The binder covered a patch of nucleoside 2-deoxyribosyltransferase, an enzyme from Pseudomonadota, built mostly from loops, with a few helix and strand residues among them. It was a mixed surface, offering methionine, proline and tryptophan for nonpolar contact, and glutamates and backbone groups for hydrogen bonds.

Target sequence: MKSLSLLLSSLLCLLPMAARAADSQTITSPHALPANDARPKVFLAGSIEMGKAGDWQQQVQAALAEQGVLMLNPRRADWNPAWRAEADEPEFRRQVEWELAALEQADIVLMYFAPGTQSPITLLEFGLYARSGKLLVAAPAGYWRKGNLDITGDRYGVPRFDDLPALISAVKQRLAEQRAP

The binder, a 126-residue nanobody, began as: QVQLVESGGGLVQPGGSLRLSCAASGFTFPFGNFDAVGWFRQAPGQGLEAVAAIGTIIGSTYYADSVKGRFTISRDNSKNTLYLQMNSLRAEDTAVYYCAAADNVGSGGLFTLAYWGQGTLVTVSS

The two are predicted to dock like this:
């Protein structure tokens, strides 16, 4: 009852003062991040199971469509798997630099460890940003390094959730809290 | 050193079948340092297309929409070999087929072919 009353009160207080917020927009690698956009930035961190391309990113995009956010999506349609994962491969370097810049600018990192994936780069990003206060993480049962994430998350206060729907709800709640004075 | 060697390509009539093999050395199925192993193809003048793959952790399979129901990926861990059974072949399946080990190298599901073979040519022609 207290949580429901608080949510209703917050919504009502915003009605008479609100300028209409811009709809959400997705910025996909390697497109430049806008310098002068005040919308909160949500980075979509995580890998996919081979062959299930795009489902969870699409679910997030749909769920956040009316939240007035910039979604920073590292997944690009023009990725060439023949490009080498070496520092002197120009398109690989461009991608890594884009991801690092987007992580640094993000207000929230929505981080999903899909079951059946190893997700080594997502693990690296977890370590880089565990102390930042901006990670929200879902690592469902069966993720092969869930134990490491749980212990590290406990130490650095990283909120963790059981599945993608719970993670999305937590992101919405964080966004609502950031808008309320 | 990881090596992947394809075999089993050739000329076949439309509606026919072929079985491609990929002998792996330098690592042992199902355990590897890779996220998936699979088959990629390149037709003349076209880009590289993922055809079928099998994930390292839980063994989930992927098939391109153009081959679903016609192609079957499998592996025989005792022979350290990956297979692609190709049935109901069409002219559009003509390509060089590569066996590859793929790594996730970025957020958002980006994969690179860490190792791949020399390729084996499949020609589907009357």
């Amino acid at each position: 009852m207290k949580s429901l009353s608080l949510l209703l009160s917050s919504l009502l207080c915003l009605l008479p003062m609100a300028a209409r917020a811009a709809d959400s927009q997705t910025i996909t690698s390697p497109h430049a991040l806008p310098a002068n956009d005040a919308r909160p930035k949500v980075f979509l961190a995580g890998s996919i199971e081979m062959g299930k391309a795009g489902d969870w990113q699409q679910q997030v995009q749909a769920a956040l469509a009316e939240q007035g956010v910039l979604m920073l999506n590292p997944r690009r349609a023009d990725w060439n798997p023949a490009w080498r994962a070496e520092a002197d491969e120009p398109e690989f370097r461009r991608q890594v630099e884009w991801e690092l810049a987007a992580l640094e600018q993000a207000d929230i990192v929505l981080m999903y460890f899909a079951p059946g994936t190893q997700s080594p780069i997502t693990l690296l990003e977890f370590g880089l940003y565990a102390r930042s206060g901006k990670l929200l993480v879902a690592a469902p049962a069966g993720y092969w390094r869930k134990g490491n994430l749980d212990i590290t998350g406990d130490r650095y206060g990283v909120p963790r959730f059981d599945d993608l729907p719970a993670l999305i709800s937590a992101v919405k709640q964080r966004l609502a809290e950031q808008r309320a004075p | 050193q990881v090596q992947l060697v394809e075999s089993g390509g050739g000329l076949v009539q439309p509606g026919g079948s072929l079985r491609l093999s990929c002998a792996a050395s330098g690592f042992t199925f199902p355990f590897g340092n890779f996220d998936a192993v699979g088959w990629f193809r390149q037709a003349p003048g076209q880009g590289l297309e993922a055809v079928a793959a099998i994930g390292t952790i839980i063994g989930s399979t992927y098939y391109a929409d153009s081959v679903k129901g016609r192609f079957t990926i499998s592996r025989d861990n005792s022979k350290n070999t990956l297979y692609l059974q190709m049935n109901s072949l069409r002219a559009e399946d003509t390509a060089v087929y590569y066996c590859a080990a793929a790594d996730n190298v970025g957020s958002g599901g980006l994969f690179t072919l860490a190792y791949w073979g020399q390729g084996t040519l499949v020609t589907v022609s009357s």

Every statement about binding here rests on computed assessments of predicted structures, with nothing measured. Residues are numbered sequentially, without an antibody numbering scheme.

Of the nanobody's three binding loops, CDR1 and CDR2 initially met the target around Met50 and Gln118. CDR3 reached target Glu99 and Glu125 and ran along the loop bearing Trp79 and Pro81.

## Leucine at 104

The first mutant had leucine in place of Asn104, a CDR3 residue that hydrogen-bonded to target Ser47. With this mutation, interaction with the target was predicted to be disfavoured. No reliable bound arrangement emerged, so the loss of that hydrogen bond is only a possible cause.

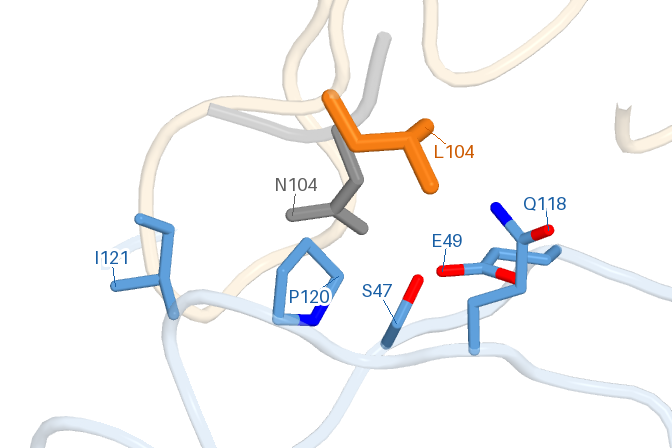
Asn104 (old side chain, gray) and leucine (new, orange) are shown with target residues (blue) including Ser47, Glu49 and Pro120. These views use one predicted model apiece and draw its polar contacts as dashes; only those that persist from model to model count as bonds in the text.

## Positions 55, 104 and 110

Leucine in place of Asn104 returned, joined by leucine in place of Gly55 and glutamine in place of Leu110. Gly55, in CDR2, had no consistent partner, while Leu110, in CDR3, lay against target Trp79 and Gln95. This mutant likely ranked above the starting binder, and it became the working design.

Leu55 now rested on target Gln118 and Leu104 on target Glu49 and Pro120, while Gln110 only grazed target Trp79. Gln118 also traded a hydrogen bond to the binder's backbone at Phe34 for others at Asp35, Ile57 and Ile58. No single mutation can take the credit, but Leu104, harmful alone, was evidently acceptable in this company.

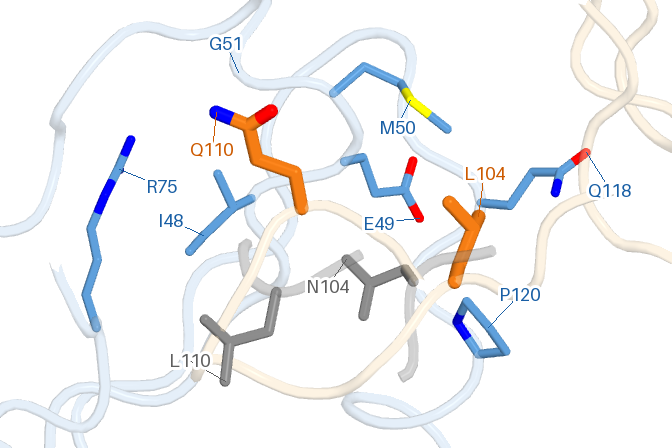
Glutamine at 110 and leucine at 104 appear with target residues including Glu49, Arg75, Gln118 and Pro120.

## Positions 108 and 109

Next came tryptophan in place of Gly108 and leucine in place of Gly109. Both CDR3 glycines brushed target Ile48, and Gly108 also lay near target Pro74, Arg75 and Glu99. Predicted binding dropped sharply, and the binder could not be placed with confidence. This stretch probably lacked room for large side chains, or needed backbone angles that favour glycine.

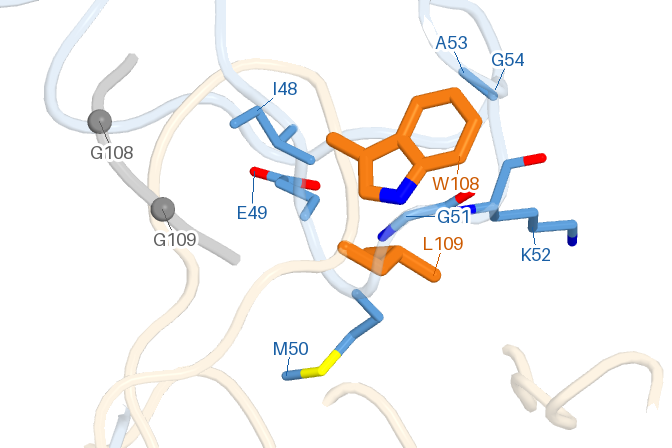
Trp108 and Leu109 are overlaid on the earlier pose beside target residues Ile48 to Gly54.

## Positions 57, 106 and 111

This mutant had tryptophan in place of Ile57, alanine in place of Gly106 and isoleucine in place of Phe111. Ile57 touched target Trp144 and Phe111 target Met50, their backbones bonding to target Gln118 and Trp79 respectively. Gly106 skimmed target Glu99 and Ile121.

The modelled interaction was strongly disfavoured. There was no dependable complex to show which change of shape was responsible.

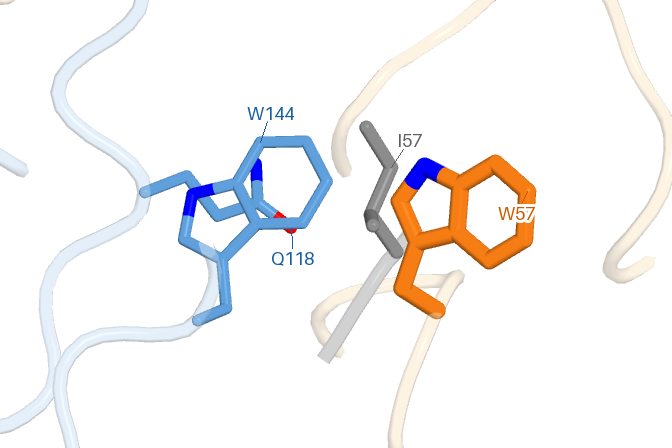
Tryptophan at 57 is overlaid on the earlier pose with target Gln118 and Trp144.

## Threonine at 60

In CDR2, threonine went in place of Ser60, which by now made only glancing contact with target Gly116. The mutant likely ranked above the working design as a binder, and the mutation was kept.

Thr60 hydrogen-bonded to the backbone of target Gly116. Binder Tyr62 gained a bond to target Glu49 while leaving Lys52, and the backbone of binder Gly108 bonded to target Arg75. Threonine's extra methyl restricts its motion and may have held the hydroxyl in a useful orientation.

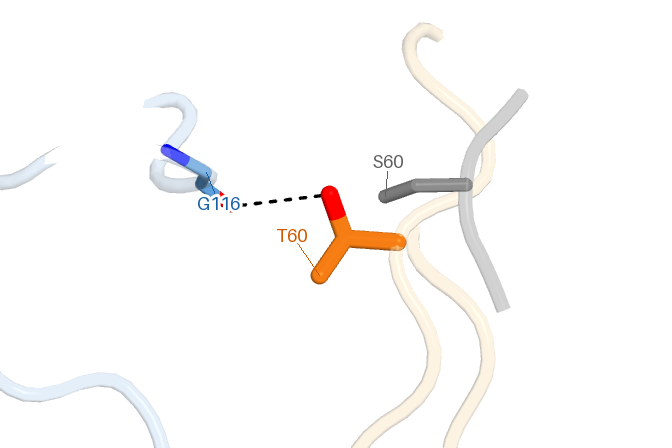
Threonine in place of Ser60 is shown beside target Gly116.

## Valine at 113

Valine went in place of Leu113, a CDR3 residue that met target Pro81 through both packing and a backbone hydrogen bond. Computed binding dropped. Valine preserved both contacts, although binder Gly109 lost its backbone bond to target Arg75. The shorter, branched side chain may have shifted the loop.

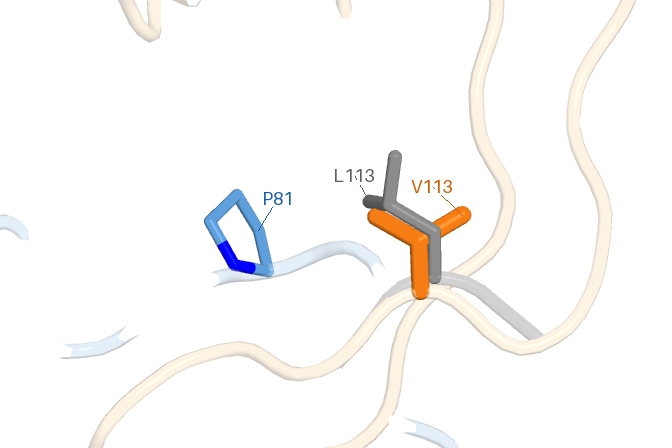
Valine in place of Leu113 is shown with target Pro81.

## Tyrosine at 111

Tyrosine in place of Phe111 added a hydroxyl to the ring lying on target Met50. The predicted interaction was disfavoured. Tyr111 retained the old contacts and also reached target Pro81, but binder Tyr62 let go of target Glu49, and binder Ala50 of target Met50. Those losses may have outweighed the gains here and elsewhere.

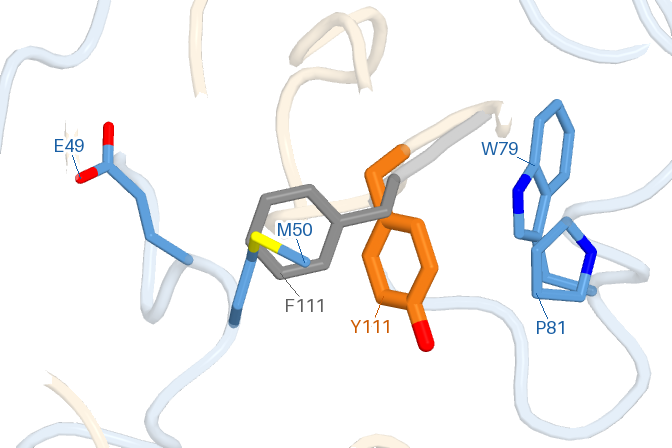
Tyrosine in place of Phe111 appears among target Glu49, Met50, Trp79 and Pro81.

## Glutamate at 110

Glutamate went in place of Gln110, which had settled against target Arg75 and Trp79. The mutant likely ranked far below the working design as a binder, and no convincing complex was found. A nearby arginine does not guarantee a salt bridge. Perhaps the charge was costly to bury, or the amide's ability to donate a hydrogen bond mattered.

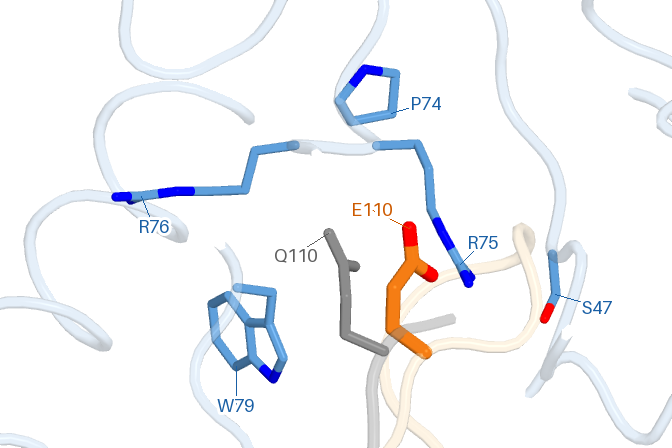
Glutamate at 110 is overlaid on the earlier pose near target Arg75, Arg76 and Trp79.

## Positions 60, 106 and 109

This mutant combined valine in place of Thr60, glutamine in place of Gly106 and arginine in place of Gly109. Thr60 bonded to target Gly116, Gly106 lightly touched target Glu99 and Ile121, and the Gly109 backbone bonded to target Arg75.

Expected binding fell steeply, leaving the binder's position uncertain. Removing the threonine hydroxyl and crowding CDR3 are both plausible causes.

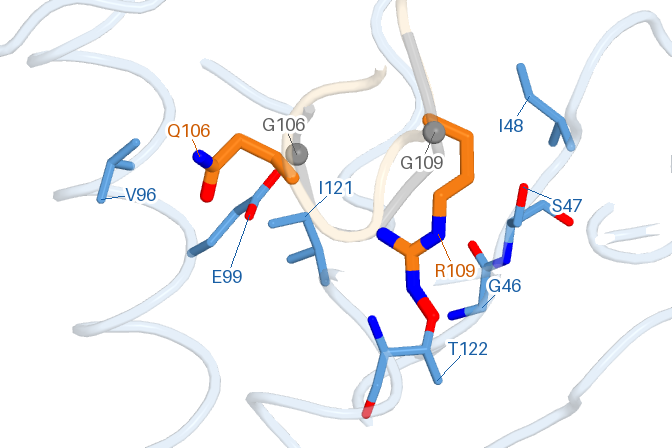
Arg109 and Gln106 appear with target residues including Ser47, Ile48, Glu99 and Ile121.

## Phenylalanine at 58, isoleucine at 112

Phenylalanine went in place of Ile58, and isoleucine in place of Thr112. Ile58 nestled among target Gly116, Thr117, Gln118 and Trp144, while Thr112 touched target Trp79 and Ala85. Interaction was predicted to be heavily disfavoured, with no trustworthy pose. Either larger side chain could have overfilled its site.

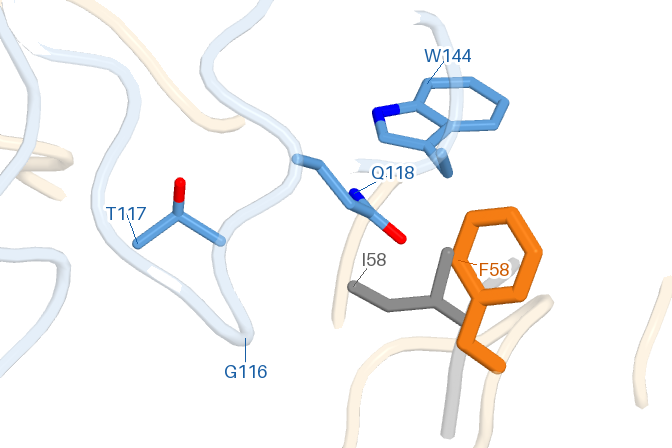
Phenylalanine at 58 is overlaid on the earlier pose with target Gly116, Thr117, Gln118 and Trp144.

## Serine at 58

Serine in place of Ile58 put a small polar group at that same CDR2 site beside target Gln118 and Trp144. The binder likely ranked far below the working design. Ser58 scarcely reached target Gly116 and Gln118, and binder Thr60 lost its bond to Gly116. Nonpolar packing here probably supported the neighbouring contacts too.

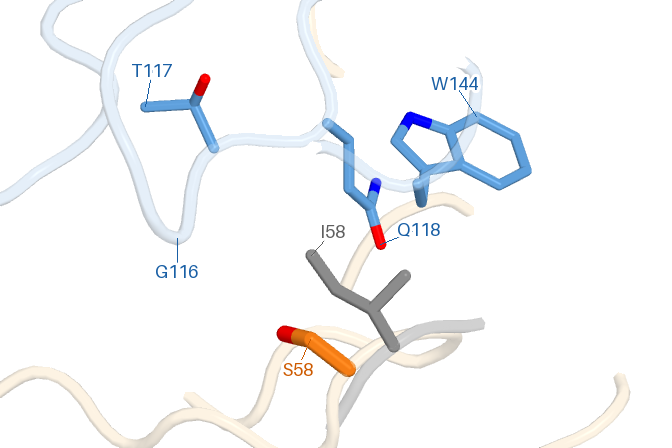
Serine in place of Ile58 is shown with target Gly116, Thr117, Gln118 and Trp144.

## Alanine at 56

Alanine went in place of Thr56, a CDR2 residue in faint contact with target Gln118. Modelled binding dropped. Alanine's contact was just as faint, but despite some gains elsewhere, binder Thr60 and Tyr62 lost their bonds to target Gly116 and Glu49. Thr56 may have helped by shaping its own loop.

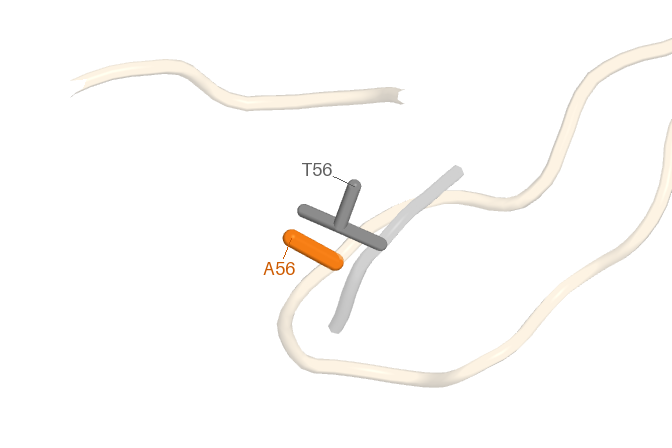
Alanine in place of Thr56 is shown with no target residue close enough to draw.

## Valine at 58, alanine at 112

This mutant had valine in place of Ile58, beside target Gly116 to Gln118 and Trp144, and alanine in place of Thr112, beside target Trp79 and Ala85. The computed interaction was favoured, and both mutations entered the working design.

Val58 still held target Gln118 and Trp144, Ala112 made only light contacts, and the backbone of binder Thr56 gained a bond to Gln118. Valine retains the branched, nonpolar character that serine lacked, which may explain its fit, although the two mutations' effects cannot be separated.

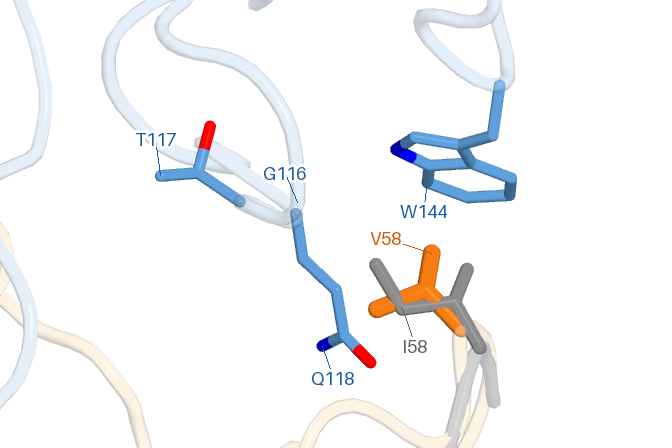
Valine in place of Ile58 is shown with target Gly116, Thr117, Gln118 and Trp144.

## Tryptophan at 110

Tryptophan went in place of Gln110, which lay against target Arg75 and Trp79 and now bonded to the backbone of target Arg76. The mutant likely ranked far below the working design as a binder. It adopted a different pose, with Trp110 on target Leu12 and Leu14, suggesting that the large ring did not suit the original site.

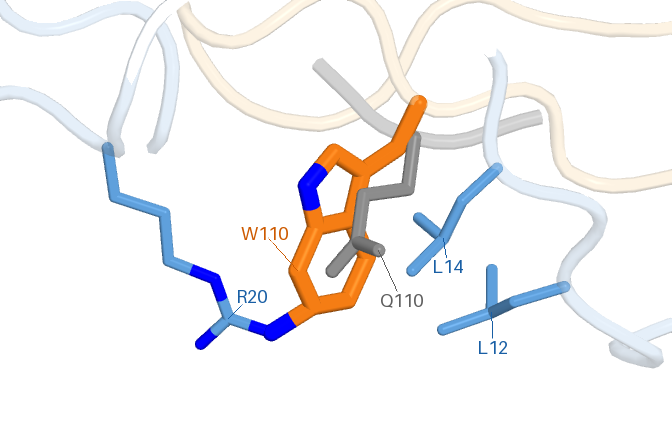
Tryptophan at 110 appears with target Leu12, Leu14 and Arg20, with the old binder overlaid on the new pose.

## Serine at 30

In CDR1, serine went in place of Pro30, which had no lasting contact with the target. Predicted binding stayed about level, and proline was retained. Serine found no partner either, so the position probably lay outside the interface.

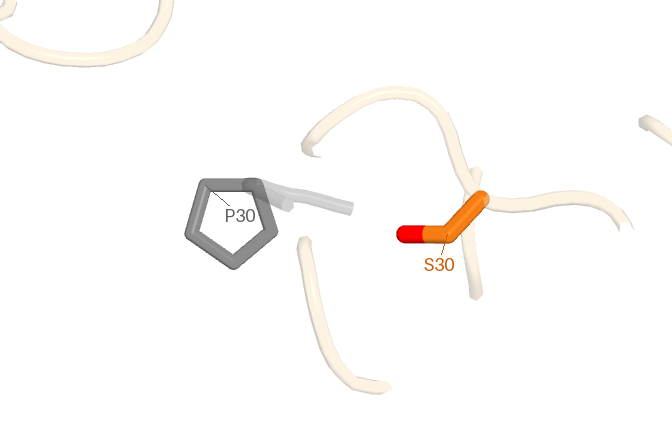
Serine in place of Pro30 is shown with the old binder overlaid on the new pose and no target residue near enough to draw.

## Leucine at 62

Leucine went in place of Tyr62, a CDR2 residue that touched target Glu49 and Met50 and hydrogen-bonded to the glutamate. Interaction was predicted to be favoured, and the mutation was carried forward.

Leu62 touched both residues without the hydrogen bond, and binder Phe111 gained contact with target Glu49. A compact fit may have been worth more than a bond that had to compete with water.

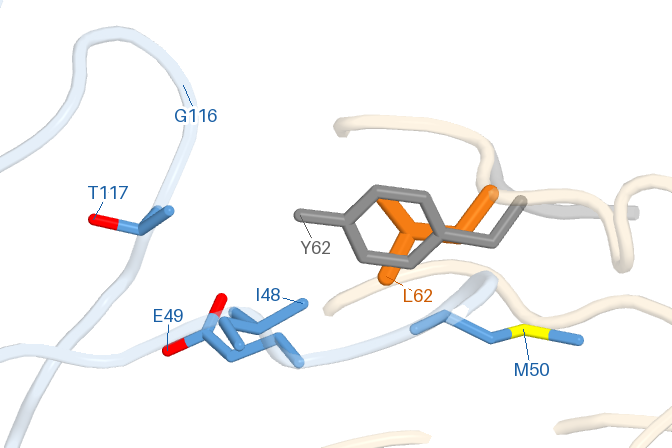
Leucine in place of Tyr62 appears with target residues including Ile48, Glu49 and Met50.

## Positions 62 and 110

Tyrosine in place of Leu62 and leucine in place of Gln110 restored two starting residues. Leu62 had covered target Glu49 and Met50, and Gln110 target Arg75, Arg76 and Trp79. The binder likely ranked far below the working design.

The pose changed, bringing Tyr62 to target Leu15 and Ala176, and Leu110 to target Cys13. Tyrosine had held the usual site in the previous working design, so losing glutamine probably caused the move, even though the starting sequence had accommodated leucine there.

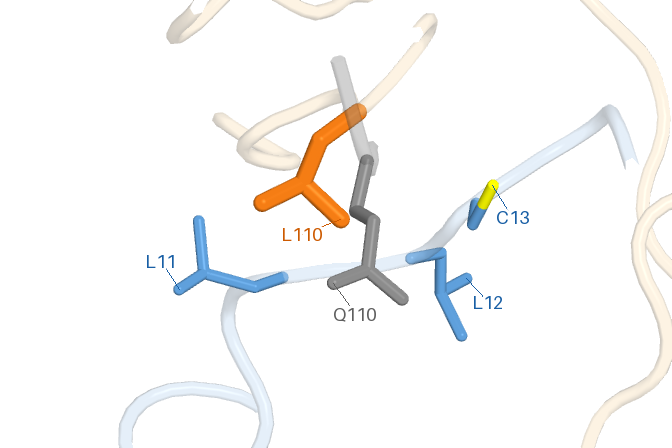
Leucine at 110 appears with target Leu11, Leu12 and Cys13, with the old binder overlaid on the new pose.

## What the predictions favour

The best design was the mutant that introduced Leu62, which also carried Leu55, Val58, Thr60, Leu104, Gln110 and Ala112. Its predicted binding ranked far above the start, and its interface was modelled with confidence.

Final sequence: QVQLVESGGGLVQPGGSLRLSCAASGFTFPFGNFDAVGWFRQAPGQGLEAVAAILTIVGTTLYADSVKGRFTISRDNSKNTLYLQMNSLRAEDTAVYYCAAADLVGSGGQFALAYWGQGTLVTVSS

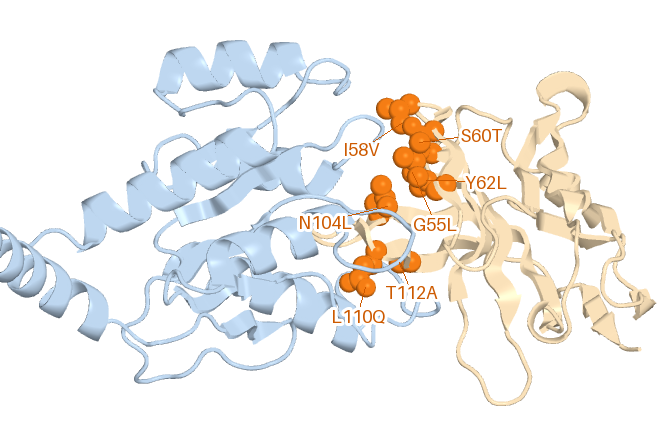
The final complex shows the target in pale blue and the binder in pale orange, with side chains that differ from the start as orange spheres.

The predictions favour a CDR2 that offers backbone hydrogen bonds to target Gln118 and surrounds it with medium-sized nonpolar side chains at 55, 57 and 58. Valine or isoleucine suits 58, threonine suits 56 and 60, and leucine at 62 fits against target Glu49 and Met50.

In CDR3, they favour keeping the glycines around Ser107, an unmutated residue that bonded to target Glu99 and Glu125, although those glycines were only changed in combinations. Position 110 prefers neutral, polar glutamine against target Arg75, Arg76 and Trp79. Phenylalanine at 111 covers target Met50, and leucine at 113 meets target Pro81.

They argue against serine at 58, glutamate or tryptophan at 110 and, less certainly, extra bulk at 58, 112 or the CDR3 glycines. At 111 and 113, even the close substitutes tyrosine and valine were predicted to weaken binding.